# Shaping an antibody against a DUF2922 protein

Our target was a bacterial DUF2922 domain-containing protein: MFMVIIKWKDGTSSSMNLSIQHAPANPTEEDFKDLLTMTKAVVDTALNDGSFPGRSKKDLDTIEIITTSAN

We started from this antibody Fv, with heavy and light chains each numbered sequentially: VH: QVQLVESGPALVKPTQTLTLTCSFSGFSLTTPYIGVSWIRQPPGKALEWLALIDWDDEKYYSSSLKTRLTISKDTSKSQVVLTMTNMDPVDTATYYCARMYFIYYQGQLLVDLWGRGTLVTVSS VL: QPVLTQPPSASGTPGQRVTISCSGSSSNLGYSYVSWYQQVPGTAPKLLIYGNDQRPSGVPDRFSGSKSATSASLAISGLQSEDEADYYCAAFKYSDEPHLVFGGGTKLTVL

Predicted structure:
């Protein structure tokens, strides 16, 4: 499972979960690029469906992906 | 009842522009997480994805064909239109419009409903 | 071009279990979820499996799916004559530009 941290331009943050059941044991550079692009699409969808009330793309500063490590 | 129907069939000469209309019912392209794709299948060959337009009017194209493709929607008419320029005999195929569904918390897009398909023949 | 590789054909007799593999060149599967489509000759495809292992309503439980990091598999237990069809795996990839990738398809023959 991945946690997505959304940092807003006003210095505050929000989070959401990204449910990925199968992760590669040794991710390639292409795998990470794919994960990042997918996460951006997920965040864009959440912004457009009102999951973050009062927020829009113009408020977005950065997106960070935090993996729940197995070790 | 949910369905999608492609216009055609069509006979097109090389270099001409193909225009296909997908007319759908039982759902709206204003519903979140819904999209419509065009997918083609040459006779006896594999499925090939062409383009996608989603509920938020984002558009995506096959990288190898993107200079030839334009996808648009008219939500009031429940229609999606694909144009493909500079048709060639290798573009002869059955063309499907299909509903895409976005399971956004997984980042998964899948095709959950297919139209019946329409044959497009390109010959001189 | 990135391709999902499937065996071009598979066969079995009624009652048997058959598996159809789907592998990505390099890491095409990676974090992607796999879907499977059944296409009876002369008809449009239909969704058989999504989310690697999920069956939509109306798909018999003798159809099952699984995925590892580099491959996916469709299994059909209790094979029946109506299972004779073409089967396609697919994955939606986000890298560079979002796009849908299909496997080359597997023609299943029921002997």
């Amino acid at each position: 499972m991945f946690m997505v941290i959304i940092k807003w331009k006003d210095g505050t943050s929000s989070s959401m979960n990204l449910s990925i059941q199968h992760a590669p044991a040794n991710p390639t550079e292409e795998d990470f690029k794919d994960l990042l692009t997918m996460t951006k699409a997920v965040v864009d969808t959440a912004l457009n469906d009102g999951s973050f009330p009062g927020r829009s793309k113009k408020d977005l500063d950065t997106i960070e992906i935090i993996t729940t490590s197995a070790n | 009842q949910v369905q999608l129907v492609e216009s055609g069939p069509a006979l097109v000469k090389p270099t001409q522009t193909l225009t296909l209309t997908c007319s759908f019912s039982g759902f709206s392209l204003t519903t979140p997480y819904i999209g419509v794709s065009w997918i083609r299948q040459p006779p006896g060959k594999a499925l090939e994805w062409l383009a996608l337009i989603d509920w938020d009017d984002e558009k995506y194209y096959s990288s190898s064909l993107k200079t030839r493709l334009t996808i648009s929607k008219d939500t009031s008419k429940s229609q999606v239109v694909l144009t493909m320029t500079n048709m060639d005999p290798v573009d002869t195929a059955t063309y499907y419009c299909a509903r895409m569904y976005f399971i956004y918390y997984q980042g998964q897009l899948l095709v959950d409903l297919w139209g019946r398909g329409t044959l497009v023949t390109v010959s001189s | 071009q990135p391709v999902l590789t499937q065996p071009p054909s598979a066969s079995g007799t009624p009652g048997q279990r058959v598996t159809i593999s789907c592998s990505g060149s390099s890491s095409n599967l990676g974090y992607s979820y796999v879907s499977w489509y059944q296409q009876v000759p002369g008809t449009a495809p239909k969704l058989l499996i999504y989310g690697n292992d999920q069956r939509p309503s109306g798909v018999p439980d003798r159809f099952s799916g699984s995925k590892s990091a580099t491959s996916a598999s469709l299994a059909i237990s209790g094979l029946q004559s109506e299972d004779e069809a073409d089967y396609y795996c697919a994955a939606f990839k986000y890298s560079d530009e979002p796009h849908l990738v299909f496997g080359g398809g597997t023609k299943l023959t029921v002997l």

Every structure and binding effect here was predicted by computation, and none was measured.

## The heavy chain around target N48 and D49

The first mutant was heavy Y104F, in CDR-H3, where the tyrosine rested against target M16 and T45. Its predicted consequence for complex formation was a loss. The mutant could not be placed reliably on the target, so we had no contacts to explain why. Perhaps this site preferred a polar tip, which phenylalanine lacks. The starting design remained the current lead.

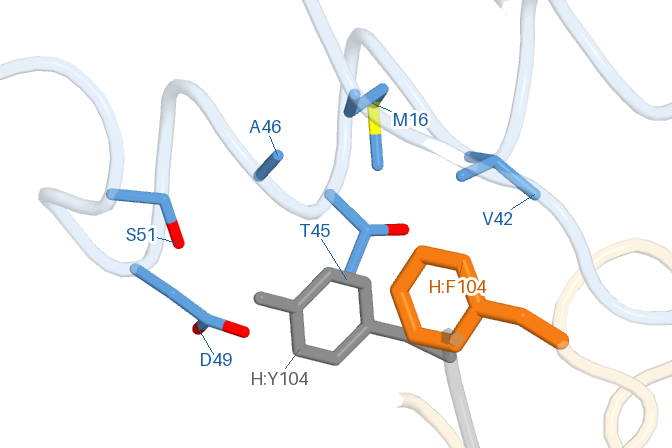
Heavy Y104F near target M16, T45 and D49, with the old side chain gray, the new one orange and target residues blue. Only one of the repeated predictions is pictured each time, with dashes for its possible hydrogen bonds; only those that persist from model to model count as bonds in the text.

Next came heavy Y104K, replacing that same tyrosine against target M16 and T45. Predicted affinity turned out higher. The lysine lay against target A46, formed a salt bridge with D49 and hydrogen-bonded to S51. A long, flexible side chain ending in a positive charge apparently suited this acidic spot. This mutant became the current lead.

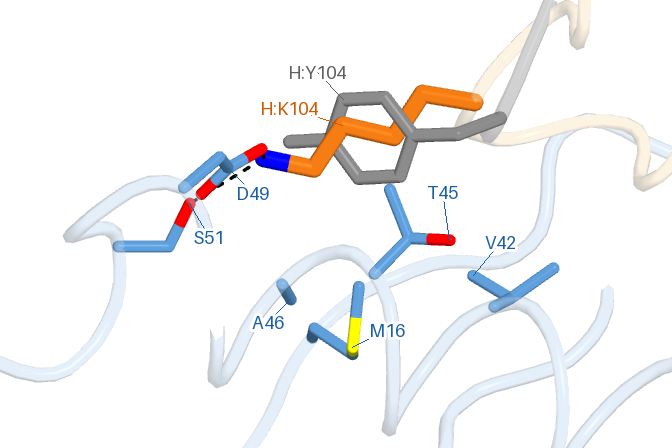
Heavy Y104K among target M16, T45, A46, D49 and S51.

Heavy Y33F arrived together with light G30D. The tyrosine had touched target T45 and hydrogen-bonded to D49, while the glycine only grazed target H22, P24 and D31. After these swaps, the binder was predicted to bind far more loosely, and we kept the current lead. No dependable binding geometry emerged. Removing the hydroxyl could have hurt, as could placing an acid near target D31, but we could not separate the two.

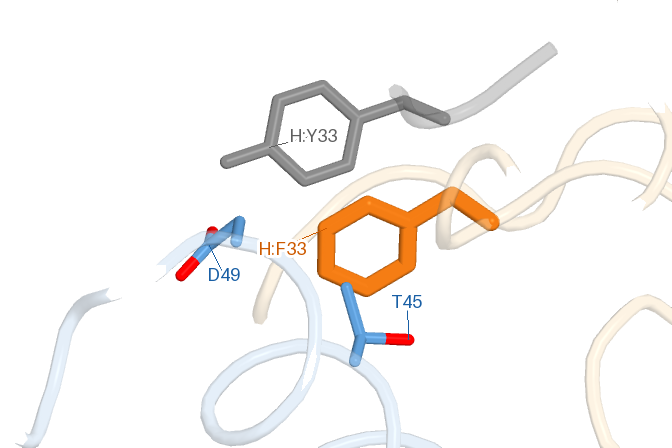
Heavy Y33F beside target T45 and D49.

The following mutant combined heavy T31S and heavy W55Y. The threonine had made no lasting target contact, and the tryptophan had just brushed target T45. Here the computed call was that binding went up sharply. Heavy Y55 sat against target N48 and hydrogen-bonded to it, while heavy D56 gave up its own bond there. Heavy K104 also gained packing against target M16 and T45. Since the serine stayed out of contact, the tyrosine seemed the likelier contributor, though neither swap was tried alone. Both entered the current lead.

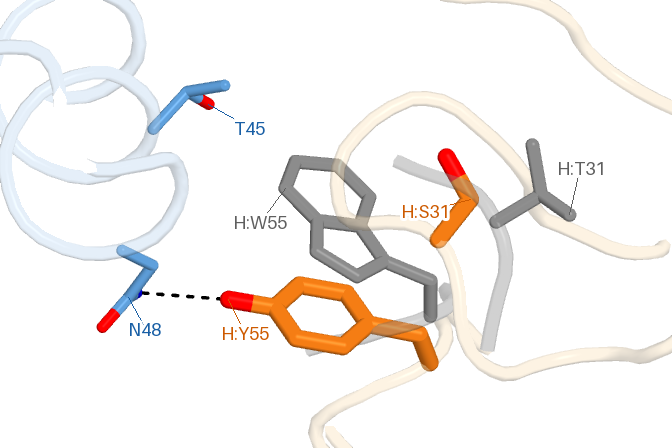
Heavy W55Y and T31S, shown with target T45 and N48.

Then came heavy K104F with light G30A. The lysine had stretched along target M16, T45 and A46 to reach D49 and S51, and the glycine had skimmed target H22, P24 and D31. In this mutant, the modelled hold on the target was far weaker, with no trustworthy arrangement of the complex. Phenylalanine could supply neither of the lysine's polar bonds, a plausible cause, although the alanine may have contributed. Neither swap was kept.

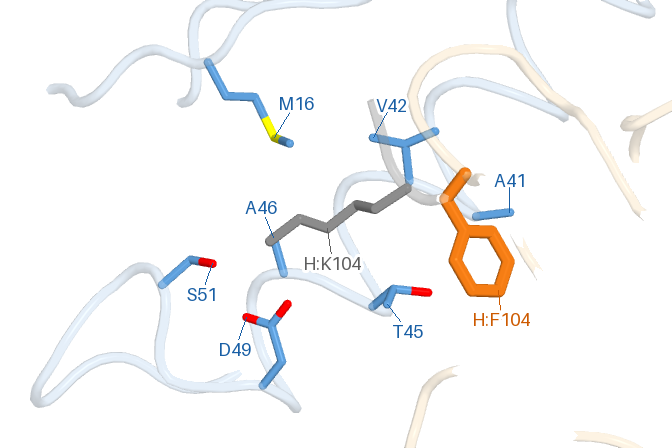
Heavy K104F, overlaid on the earlier design's pose, near target M16, T45, D49 and S51.

## Along the target's helix and strand

Heavy F102P was paired with light Y94P. The phenylalanine had covered target V42 and T45. The tyrosine had lain along target D34, T37, M38 and A41, with a backbone hydrogen bond to D34. Our calculations indicated that the pair strongly disfavored complex formation, so it was dropped. Light P94 still reached target D34, T37 and M38, but heavy P102 made no stable contact, and heavy Y33 let go of target D49. The prolines probably cost both aromatic surface and loop shape.

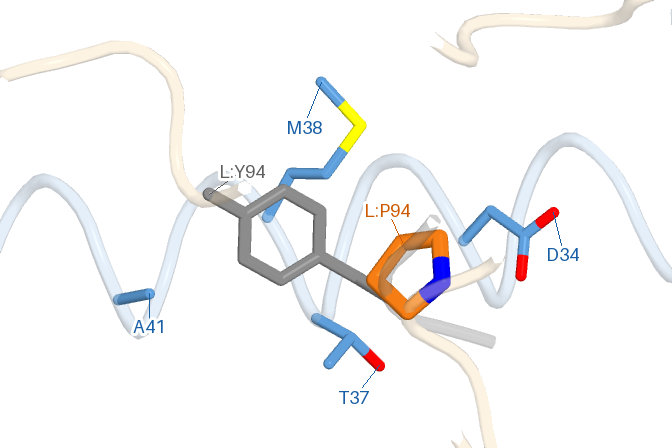
Light Y94P against target D34, T37, M38 and A41.

Another mutant joined heavy D56L to light Y31I. The aspartate had been in marginal contact with target N48, whereas the tyrosine had nestled among target I20, A23, P24, D31 and L35. The predicted consequence for the complex was a large loss, and the current lead stood. The leucine met target D44 and N48, but heavy Y55 lost its hydrogen bond to that asparagine. The isoleucine shifted to target D34, L35 and M38. Either swap may have displaced something more useful than it added.

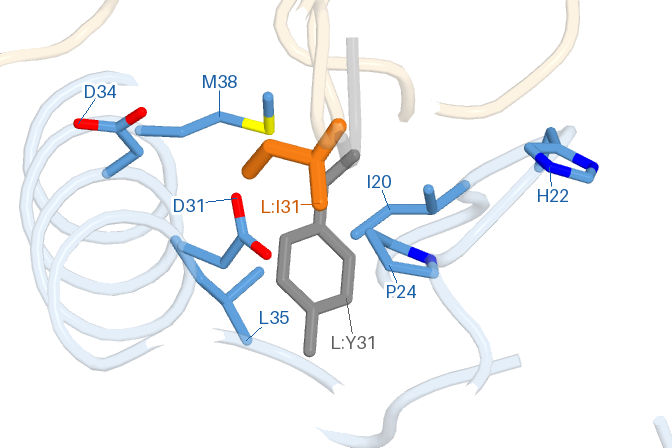
Light Y31I among target I20, P24, D31, D34, L35 and M38.

Next were heavy Y105D and light D96S. The tyrosine had leaned on target M16 and shared a backbone hydrogen bond with S19. The aspartate had a salt bridge to target K33, but also sat near the like charge of target E30. Computed affinity turned out higher. Heavy D105 kept the backbone bond, light S96 made no persistent contact, and light N52 and D53 gained hydrogen bonds to target H22 as other light-chain bonds lapsed. Relief of repulsion or this rearrangement may have helped. Both swaps joined the current lead.

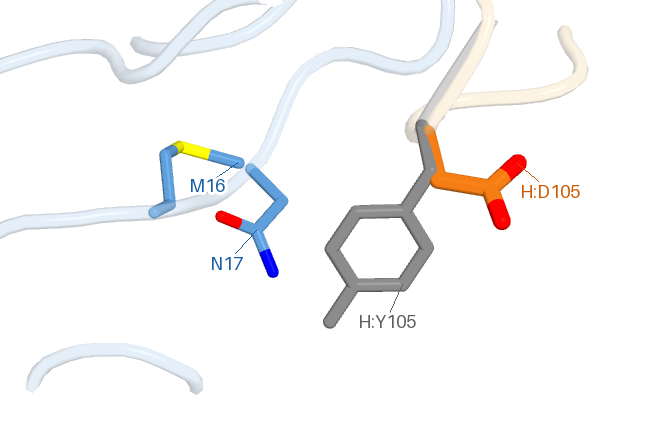
Heavy Y105D beside target M16 and N17.

Light Y94I came alone, replacing a ring that now rested on target D34, T37 and M38. After this swap, the binder was expected to bind more loosely. Isoleucine retained target T37 and M38 but no longer reached D34, suggesting that a compact, branched side chain covered this helix less well than a broad ring. The tyrosine stayed.

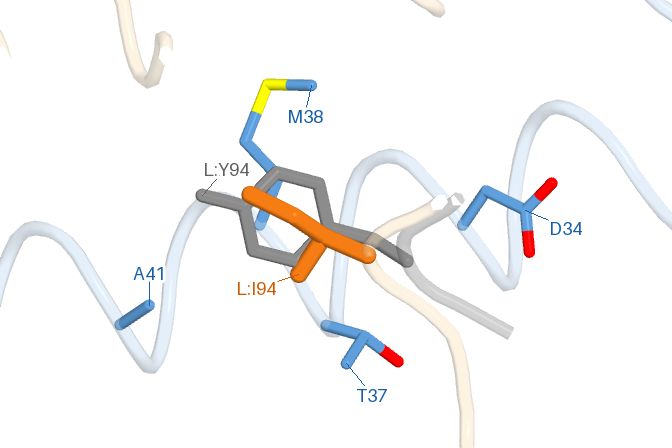
Light Y94I alongside target D34, T37, M38 and A41.

## The light chain at target D31 and D34

Light N28Q and light K93Y were tried together. The asparagine had hydrogen-bonded to target D31, and the lysine had formed a salt bridge with target D34. The prediction this time was that binding went down, so neither was retained. Neither new side chain engaged the target consistently, and the bonds from light N52 and D53 to target H22 disappeared. Losing the charge pair was one reasonable explanation.

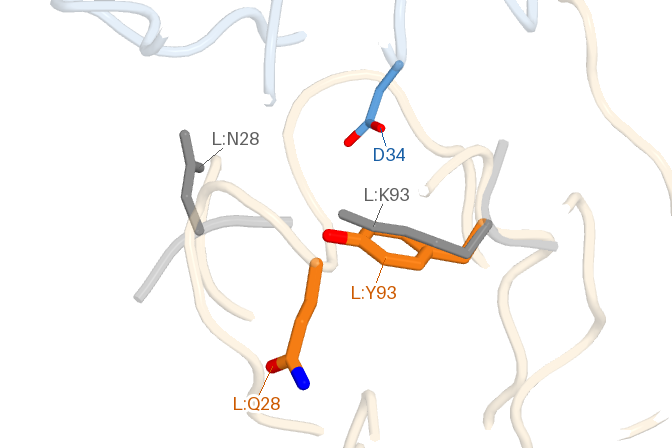
Light N28Q and K93Y near target D34, with the old binder superimposed on the new pose.

Light N28L then changed only the asparagine that bonded to target D31. In this mutant, the predicted hold was essentially unchanged. Leucine found no regular partner, but light S27 picked up a hydrogen bond to target D31, possibly compensating. That cast more suspicion on light K93Y in the previous pair, without proving it responsible. The current lead stayed as it was.

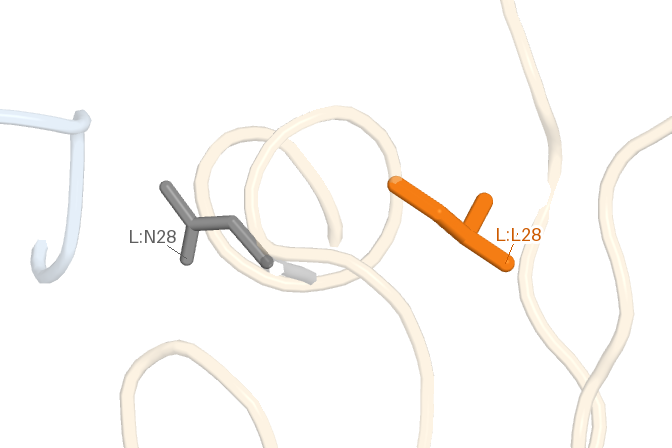
Light N28L, with the old binder superimposed on the new pose and no target residue near enough to draw.

## The heavy loops and their light-chain neighbors

Heavy K104N came with light G51Q. The lysine had contacted target M16, T45, A46, D49 and S51, while the glycine had scarcely met target H22. Our calculations indicated that these swaps greatly disfavored the complex, and both were discarded. The asparagine kept only target T45, the glutamine grazed target Q21, and light N52 and D53 lost their bonds to target H22. Asparagine probably lacked the necessary reach and charge, though the light-chain swap could have shared the blame.

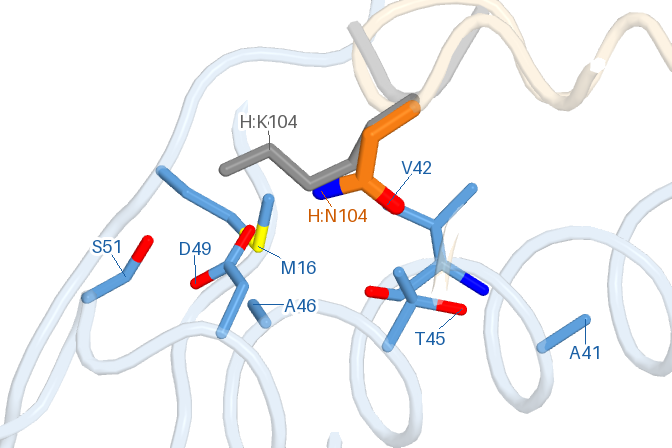
Heavy K104N amid target M16, T45, A46, D49 and S51.

Heavy D56G removed a side chain that only brushed target N48. Its computed consequence for complex formation was no real difference. Glycine made no lasting contact, and the other contacts held. With heavy Y55 already engaging target N48, the aspartate seemed dispensable, but the swap was not carried forward.

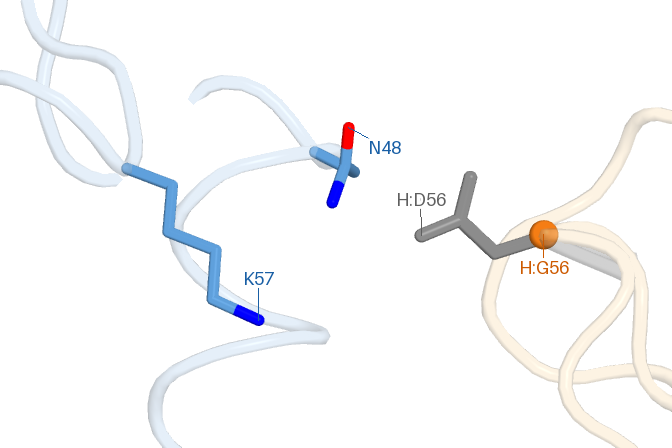
Heavy D56G with target N48 and K57.

Heavy K104E was combined with heavy D105M. The lysine had held target D49 and S51 while lying across M16, T45 and A46, and the aspartate had bonded through its backbone to target S19. Predicted affinity turned out much lower, leaving the current lead in place. Methionine preserved the backbone bond and added contact with target N17. Glutamate lost the lysine's contacts and put a negative charge beside target D49, making the charge reversal the likelier cause.

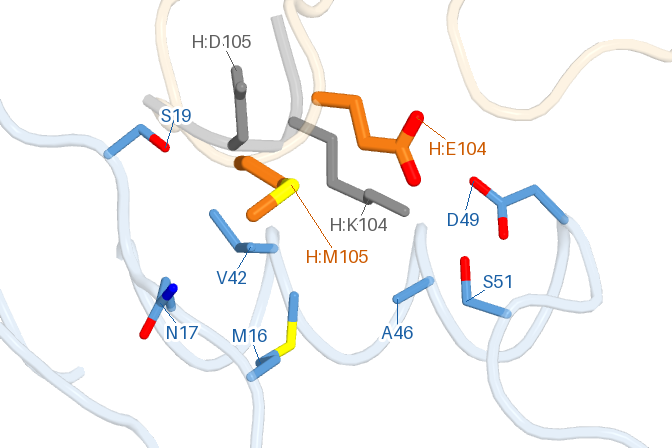
Heavy K104E and D105M near target M16, N17, S19, D49 and S51.

Heavy Q106V was accompanied by light Y33F. The glutamine had lightly touched target L18 through Q21 and M38. The tyrosine had rested on target Q21 and hydrogen-bonded to its backbone. After these swaps, the modelled binder held far more loosely, and neither was adopted. Valine remained peripheral, while phenylalanine lay against target I20 and Q21 without the hydrogen bond. Light N52 and D53 also released target H22. The missing hydroxyl may have mattered, but its effect was not isolated.

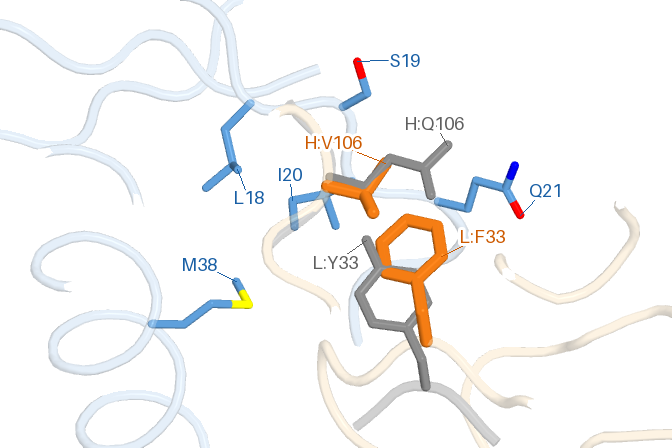
Light Y33F and heavy Q106V beside target L18, S19, I20, Q21 and M38.

## The interface as a whole

The best design carried heavy T31S, W55Y, Y104K and Y105D, plus light D96S. It was predicted to bind far better than the start, with a confidently modelled interface.

Its sequence was: VH: QVQLVESGPALVKPTQTLTLTCSFSGFSLTSPYIGVSWIRQPPGKALEWLALIDYDDEKYYSSSLKTRLTISKDTSKSQVVLTMTNMDPVDTATYYCARMYFIKDQGQLLVDLWGRGTLVTVSS VL: QPVLTQPPSASGTPGQRVTISCSGSSSNLGYSYVSWYQQVPGTAPKLLIYGNDQRPSGVPDRFSGSKSATSASLAISGLQSEDEADYYCAAFKYSSEPHLVFGGGTKLTVL

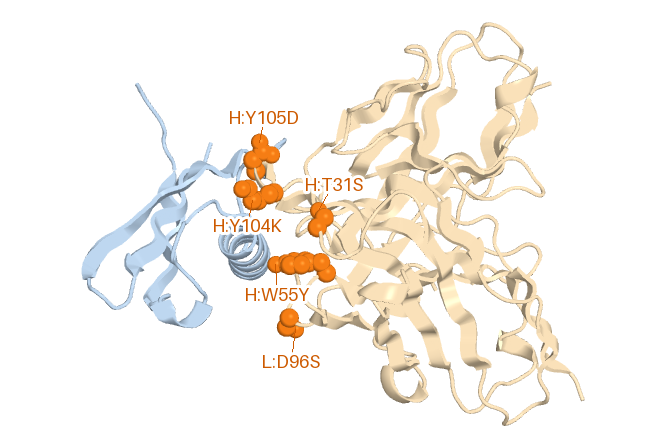
The final complex, with the target pale blue, the binder pale orange and side chains that differ from the start as orange spheres.

So what did this target want? Most clearly, the predictions favored a long, positive side chain at heavy 104, reaching target D49 and S51. Around it, they favored tyrosines at heavy 33 and 55, bonding to target D49 and N48, and aromatic cover for the helix from heavy F102 and light Y94. The preferred light chain also set Y31 among target I20, P24 and L35, offered its Y33 hydroxyl to the backbone of target Q21, and paired K93 with target D34. Apart from heavy 104 and light 94, these preferences rested on paired swaps and were less certain.

Heavy 56 tolerated glycine and light 28 tolerated leucine, while heavy 105 kept its backbone bond to target S19 with every side chain tried. The predictions argued against acids facing target D49 or D31, against stripping hydroxyls from interface tyrosines, and against trading well-seated aromatic rings for proline or isoleucine.